Mutating a minibinder against YffB

The target is protein YffB, from Pseudomonadota.

Target sequence: MSVTLYGIKNCSTMKKAFDWCEERGIEYAFHDYQKLGVPRERLVLWCQAVGWKTLVNTKGTTYRKLSPEQQEITTQSKAVALMLEYPSLIKRPVVEAEGQLLVGFDPALFASFVK

Starting minibinder sequence: GWIEERVRVPRGDELPDAALLREARRFLRRNGFEATPSNEPYPELEDGQWVVDVDIEDRRRRLFEFQAAVEEREDDEGPYYDITLRLRRKPRRR

This is the structural model for those sequences.
């Protein structure tokens, strides 16, 4: 089984996810948006699978610094454009394992998901 | 141990996560970390408090634990942010 975590490296949520996997000997790949870019085609598929409202992080510093016009996200097309420009707007981690998708870090869900 | 610093920032109209990020960047720069996008910390809200809790590498690829937090407080001069920052070498293990 291969597990891929997507996100930005320097936040506490990603550190929790990395630590959780490493403490349990779970092998994973990490796709760092800042080094490798946001994968546009996958981002669109994620939006189709879980909805753009599930993916957009409106609670963080990046969203709060957006202009009022940018903050009005009413379509998937606008959400994708913003998430491509500001990767920290994508809720993290996005987790892929064998074609399945989990958004966010919850240890209980991680345990059932990566089995 | 930890290299620690505590900073009092008068609040004004600045948001707590913005103040935390600014002081975190200054602290890291003073301690020899490069100011690059890959070293930029991202504050997150945990239990009502803005924090940074990350592993970060210096130029020699040595691993450090960096933690910072901001609390809102008030004294005779008005509201302020009480910002704590700390850094230590993370031990190699496992």
């Amino acid at each position: 089984m291969s597990v891929t975590l997507y996100g930005i490296k320097n936040c506490s949520t990603m550190k929790k996810a990395f630590d959780w996997c490493e403490e349990r000997g779970i092998e994973y790949a990490f796709h760092d948006y800042q080094k490798l870019g946001v994968p546009r085609e996958r981002l669109v598929l994620w939006c189709q699978a879980v909805g753009w409202k599930t993916l957009v992080n409106t609670k963080g510093t990046t969203y709060r610094k957006l202009s009022p016009e940018q903050q009005e996200i009413t379509t998937q097309s606008k959400a994708v454009a913003l998430m491509l420009e500001y990767p920290s707007l994508i809720k993290r981690p996005v987790v892929e394992a064998e074609g399945q998708l989990l958004v966010g870090f919850d240890p209980a869900l991680f345990a059932s998901f990566v089995k | 141990g930890w290299i620690e610093e505590r900073v009092r920032v008068p609040r004004g109209d600045e948001l707590p996560d913005a103040a935390l990020l600014r002081e975190a960047r200054r602290f890291l720069r003073r301690n020899g970390f490069e100011a690059t996008p890959s070293n930029e910390p991202y504050p997150e809200l945990e239990d009502g408090q803005w924090v940074v809790d990350v592993d970060i590498e210096d130029r020699r690829r040595r691993l450090f634990e960096f933690q910072a937090a901001v609390e809102e407080r008030e004294d005779d001069e008005g509201p302020y942010y009480d910002i704590t920052l700390r850094l230590r070498r993370k031990p190699r293990r496992r």

Every structure and binding effect described here is a computed prediction, and none has been measured.

Should I expect Trp50Asp in the binder to boost binding? No, the prediction is a steep decline. Trp50, on the third strand, only grazes the target's Lys59, Gly60 and Arg64. An acid might seem to suit those basic neighbors, but the mutant cannot be placed on the target with confidence. Such light contacts do not explain the loss; perhaps the large ring supports the binder's own fold.

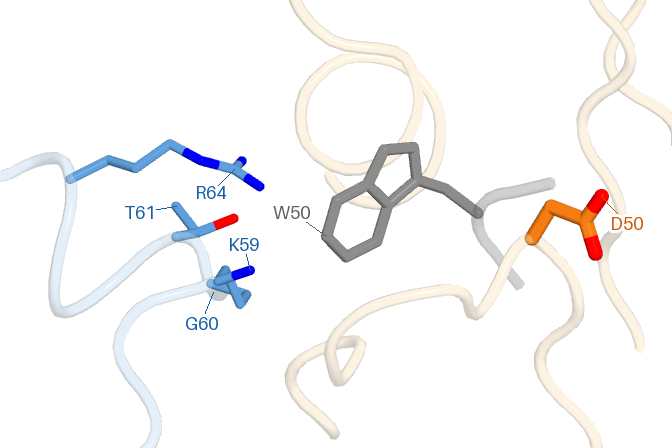
Trp50Asp near the target's Lys59, Gly60, Thr61 and Arg64, with the old side chain in gray, the new one in orange and target residues in blue. Throughout, dashed lines are the polar contacts of just the one model drawn; the description keeps to bonds found in a majority of the models.

Does Pro41Arg help or hurt? It hurts predicted binding badly. The binder's Pro41 just brushes the target's Asn10, and the mutant has no reliable modelled position. Its loop neighbors Ser38, Glu40 and Tyr42 all hydrogen bond to Asn10 through their backbones, so the rigid proline may keep them aligned.

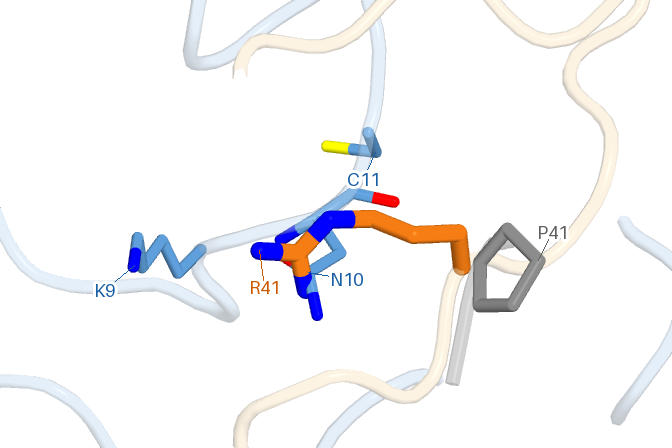
Pro41Arg, laid onto the earlier design's pose, with the target's Lys9, Asn10 and Cys11.

Can I order Lys90Ile without worrying about losing binding? No, binding is predicted to drop. The binder's Lys90 sits in a loop close to the target's Lys15, so removing its positive charge should in principle relieve a repulsion. Yet the modelled complex becomes uncertain, a result the contacts do not account for.

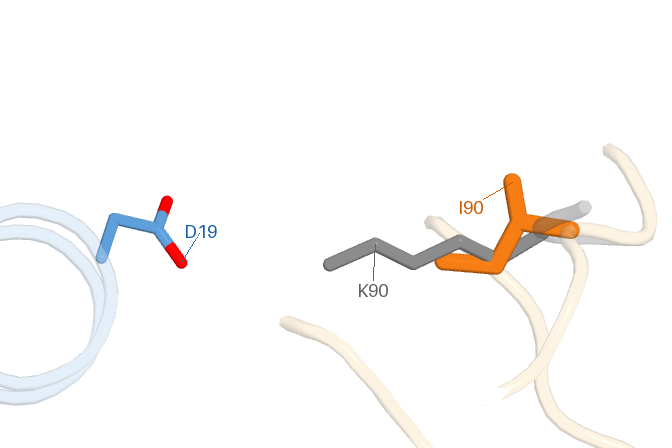
Lys90Ile with the target's Asp19.

Should I expect Asn39Leu to boost binding? No, expect a decline in modelled binding. The binder's Asn39 makes only glancing contact with the target's Asn10, and with leucine no dependable arrangement emerges. Asparagine often stabilizes turns, so the cost may lie in the shape of the loop.

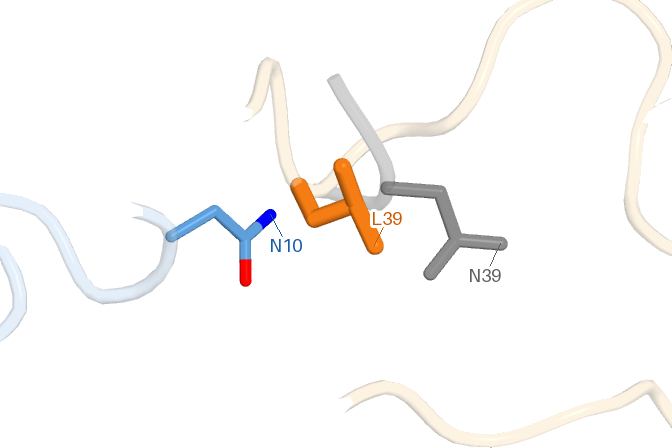
Asn39Leu, laid onto the earlier design's pose, with the target's Asn10.

Does Tyr42Leu help or hurt? It hurts, and the predicted loss is large. This binder loop residue rests against the target's Ile8, Asn10 and Ser88, pairs backbone to backbone with Asn10 and hydrogen bonds to Gln34. With leucine, the binder's placement is unclear. Leucine is shorter and has no polar tip, which may make it a poor match for this partly polar patch.

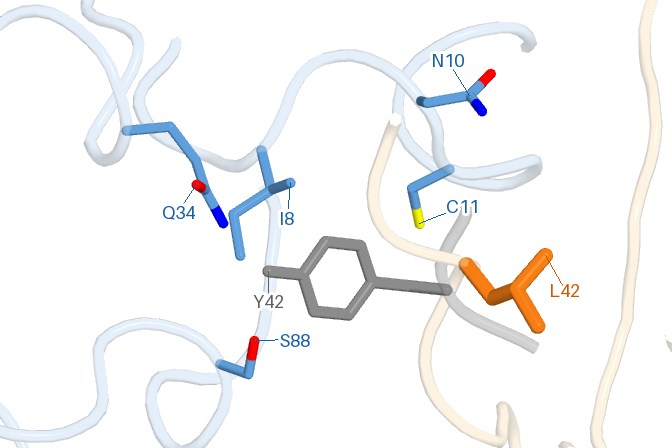
Tyr42Leu with the target's Ile8, Asn10, Cys11, Gln34 and Ser88.

Can I order Pro41Asn without worrying about losing binding? No, the computed binding falls, though less than with arginine. Again a proline that hardly meets the target's Asn10 is replaced, and again the fit becomes doubtful. A loss with a neutral residue as well as a charged one suggests that the binder loop relies on proline's stiffness.

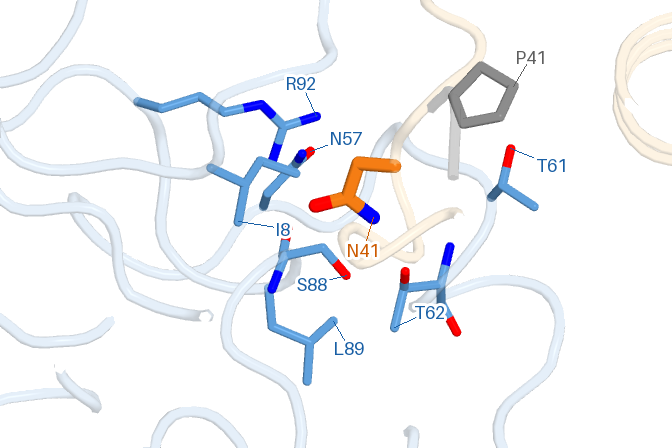
Pro41Asn, laid onto the earlier design's pose, with target residues including Ile8, Thr61, Thr62 and Arg92.

Should I expect Asp17Ser, Pro37Asp and Glu44Asp together to boost binding? No, a sharp decline is predicted. Asp17, on the binder's first helix, hydrogen bonds to the target's Thr61 and forms a salt bridge with Arg64. The binder's Pro37, in a loop, skims the target's Asn10 and Gln34. Glu44, on the second strand, lies against the target's Cys11, hydrogen bonds to Ser12 and Thr13, including their backbones, and forms a salt bridge with Arg92. The triple mutant yields no trustworthy complex. Serine drops a charge and aspartate shortens the reach of position 44, but this step cannot apportion the blame.

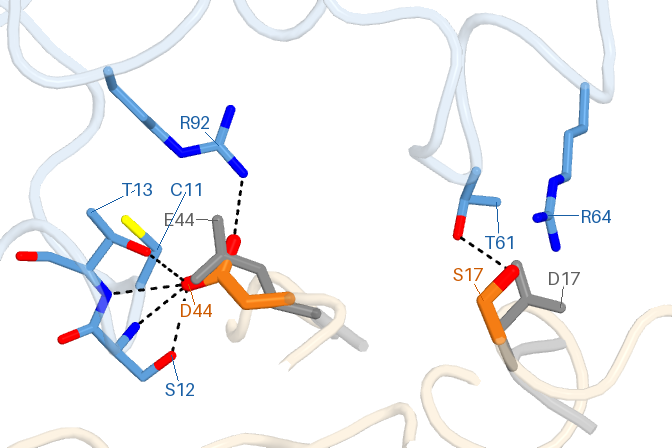
Glu44Asp and Asp17Ser with the target's Cys11, Ser12, Thr13, Thr61, Arg64 and Arg92.

Does Glu44Met help or hurt? It hurts predicted binding severely, and the binder no longer settles convincingly on the target. Methionine is about as long as glutamate, but it cannot replace the carboxylate's hydrogen bonds to the target's Ser12 and Thr13 or its salt bridge with Arg92. Backbone NH groups at the start of a helix, as here, are natural partners for an acid, so this site probably needs the charge as well as the reach.

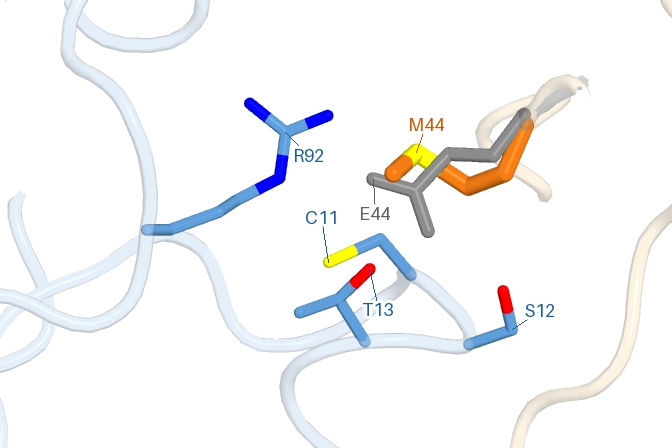
Glu44Met, laid onto the earlier design's pose, with the target's Cys11, Ser12, Thr13 and Arg92.

Can I order Asp17Glu without worrying about losing binding? Yes, predicted binding holds about steady. The longer acid keeps the salt bridge with the target's Arg64 and leans on Thr61 and Arg64, but gives up the hydrogen bond to Thr61. Elsewhere, the binder's Pro37 gains a backbone hydrogen bond to the target's Asn10, and its Tyr42 trades the bond to Gln34 for bonds to Thr61 and the Thr62 backbone. The changes appear to cancel, and the starting sequence remains the best design so far.

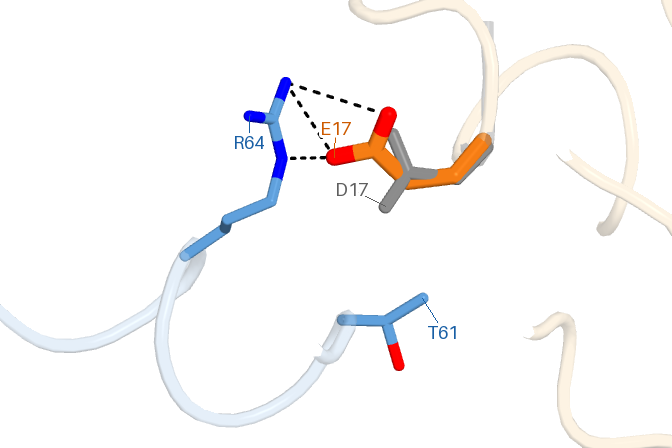
Asp17Glu with the target's Thr61 and Arg64.

Should I expect Glu40Thr to boost binding? No, expect a large decline in computed binding. The binder's Glu40 hydrogen bonds to the target's Asn10 through its backbone, which threonine could also do, yet the mutant's position is unresolved. A side chain that branches close to the backbone may distort the loop, or the lost negative charge may matter.

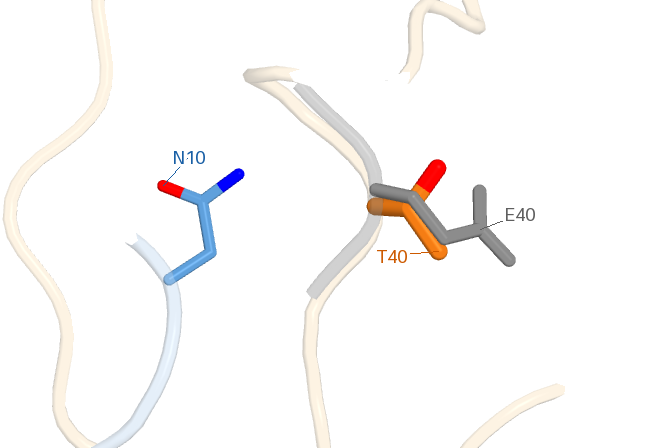
Glu40Thr with the target's Asn10.

Does Ala18Asp help or hurt? It helps predicted binding. Ala18, on the binder's first helix, has no lasting contact with the target, whereas aspartate forms salt bridges with the target's Arg64 and Lys65. A second acid beside Asp17 plausibly suits this basic patch. The binder's Leu15 also comes to rest on Arg64, while its Tyr42 leaves the target's Gln34, hydrogen bonds to Thr62 and contacts Arg92. Ala18Asp is carried forward in the best design so far.

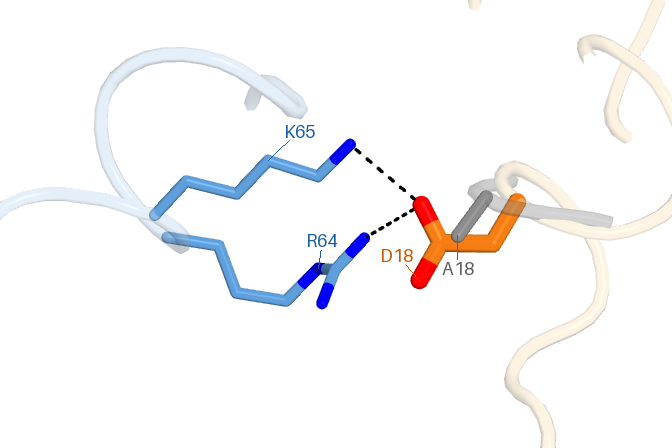
Ala18Asp with the target's Arg64 and Lys65.

Can I order Pro43Asn without worrying about losing binding? No, binding is predicted to drop sharply. The binder's Pro43 has only marginal contact with the target's Thr61, and the mutant gives no credible placement. This loop proline lies between Tyr42 and Glu44, and it may hold both of those well-connected residues in position.

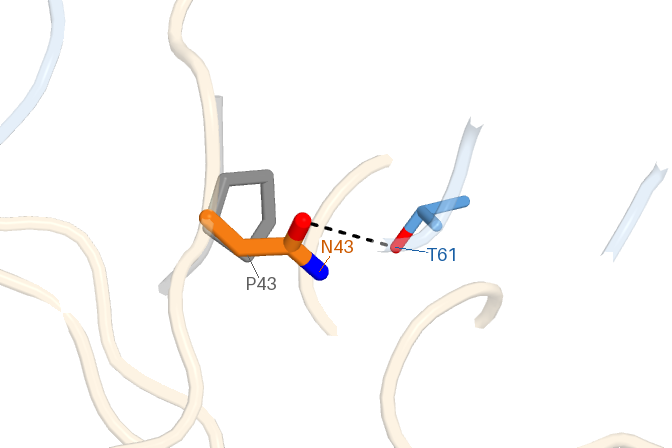
Pro43Asn with the target's Thr61.

Should I expect Tyr42Phe, Glu44Thr and Asp55Thr together to boost binding? No, the modelled decline is steep, and the complex is left uncertain. The binder's Tyr42 now touches the target's Ile8, Cys11, Ser88 and Arg92 and hydrogen bonds to Thr62, for which phenylalanine lacks the hydroxyl. Threonine at binder position 44 is short and uncharged, an unlikely substitute beside the target's Ser12, Thr13 and Arg92. On the third strand, Asp55Thr removes the acid that pairs with the target's Lys15. The earlier Glu44Met result makes position 44 a suspect, but any of the three could contribute.

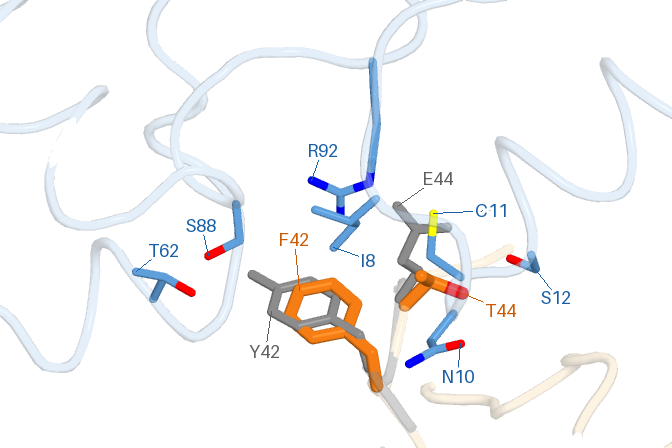
Tyr42Phe and Glu44Thr, laid onto the earlier design's pose, with target residues including Ile8, Cys11, Ser12, Thr62 and Arg92.

Does Asp17Leu help or hurt? It hurts predicted binding greatly, leaving no well-defined complex. Leucine's side chain can make neither the hydrogen bond to the target's Thr61 nor the salt bridge with Arg64. Since glutamate is tolerated at this binder position, negative charge seems to matter more than exact length.

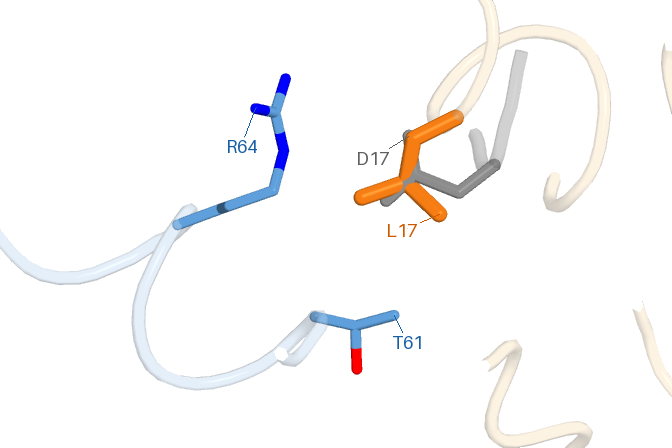
Asp17Leu with the target's Thr61 and Arg64.

Can I order Glu40Asn, Glu46Ser and Val54Arg together without worrying about losing binding? No, a large drop is predicted. The binder's Glu40 makes its backbone bond to the target's Asn10. Glu46, on the second strand, hydrogen bonds to the target's Ser12 and forms a salt bridge with Lys16, while Val54, on the third, nestles against Asn10 and Cys11. The mutant cannot be positioned reliably. Removing two acids and putting a bulky positive group in a snug spot probably suits this lysine-rich surface poorly, though the effects cannot be separated.

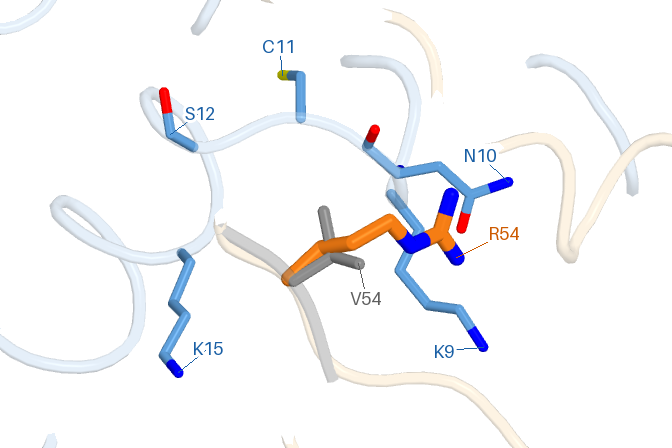
Val54Arg, laid onto the earlier design's pose, with the target's Lys9, Asn10, Cys11, Ser12 and Lys15.

Should I expect Leu15Lys in the binder to boost binding? Yes, a boost is predicted. Both side chains at this loop position lie against the target's Arg64, and the binder's Asp17 gains close contact with the target's Thr61. Lysine's long hydrocarbon stem may stand in for leucine while its charge points toward water. The contacts do not really explain a gain from placing lysine beside arginine. Leu15Lys joins Ala18Asp in the best design so far.

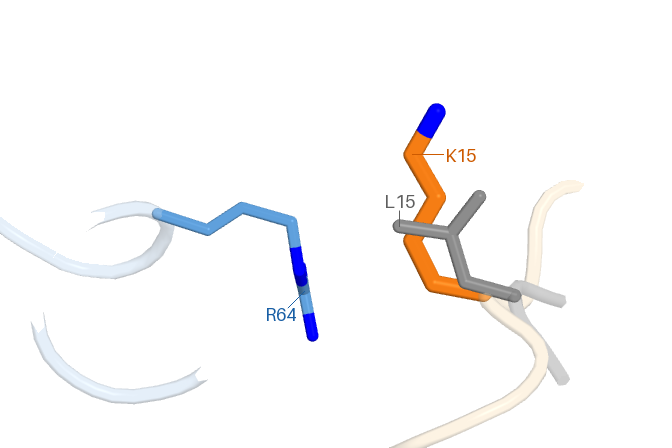
The binder's Leu15Lys with the target's Arg64.

Does Arg8Tyr help or hurt? It hurts predicted binding. Neither arginine nor tyrosine at this position on the binder's first strand stays in contact with the target, so the interface offers no explanation. The effect may act through the binder's own structure.

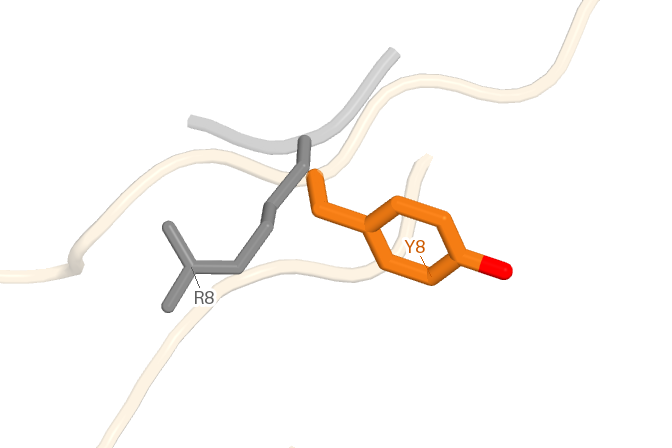
Arg8Tyr, with no target residue close enough to be drawn.

Can I order Thr36Asp, Tyr42Glu and Val54Ile together without worrying about losing binding? Yes, predicted binding improves. Binder loop position 36 makes no persistent target contact before or after. Glu42 gives up tyrosine's contact with the target's Ser88 and its hydrogen bonds to Thr62, but still touches Ile8 and Cys11, keeps the backbone pairing with Asn10 and forms a salt bridge with Arg92. The binder's Ile54 rests on Asn10 and Cys11 as valine did. The new salt bridge is a plausible source of the gain, and position 42 evidently need not be aromatic, but no mutation can be credited alone. All three are kept.

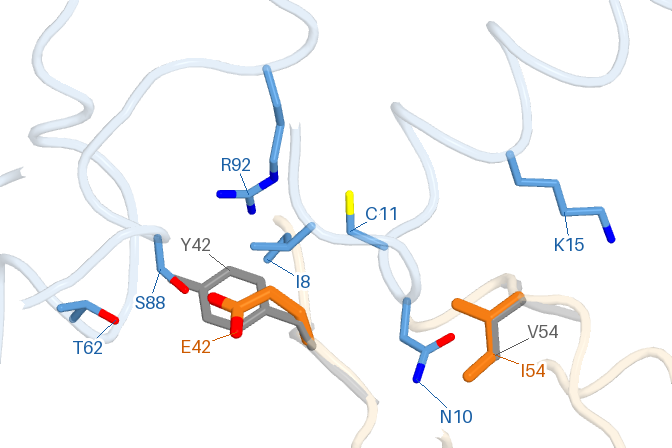
Tyr42Glu and Val54Ile with target residues including Ile8, Asn10, Cys11, Lys15 and Arg92.

The best design overall carries Leu15Lys, Ala18Asp, Thr36Asp, Tyr42Glu and Val54Ile. It is predicted to bind far better than the starting design, and its interface is modelled with confidence.

Final sequence: GWIEERVRVPRGDEKPDDALLREARRFLRRNGFEADPSNEPEPELEDGQWVVDIDIEDRRRRLFEFQAAVEEREDDEGPYYDITLRLRRKPRRR

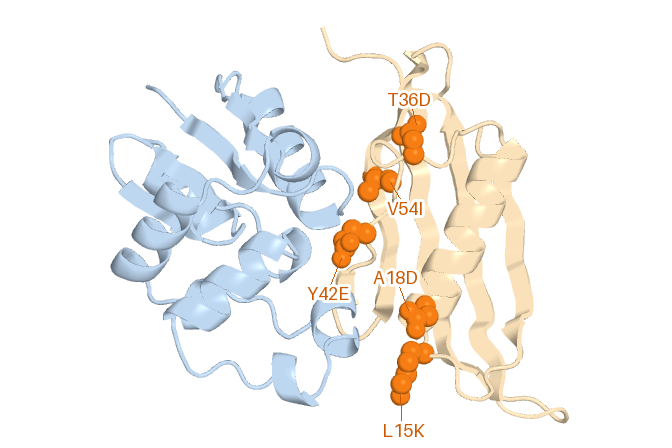
The whole final complex, with the target in pale blue, the binder in pale orange and the side chains that differ from the start as orange spheres.

The predictions favor a binder that meets YffB's basic residues with well-placed acids. The binder's Glu44 appears central, reaching the target's Ser12, Thr13 and Arg92. Acids at binder positions 17 and 18 suit the target's Arg64 and Lys65, with aspartate or glutamate acceptable at 17. The binder's Glu46 pairs with the target's Lys16, and its Asp53, Asp55 and Glu65 with the target's Lys15, although these acids are not tested singly.

Around the target's Asn10 and Cys11, the predictions favor backbone hydrogen bonds from binder positions 38, 40 and 42, with Asn39, Glu40, Pro41 and Pro43 left intact. Position 42 seems to want a long side chain with a polar end, such as tyrosine or glutamate, and position 54 a compact hydrophobic one, such as valine or isoleucine. They disfavor hydrophobic replacements for the acids at 17 and 44. They also caution against treating lightly engaged binder residues as free to change: replacing Trp50, Lys90 or Arg8 lowers predicted binding, even though Lys90 sits near a like charge.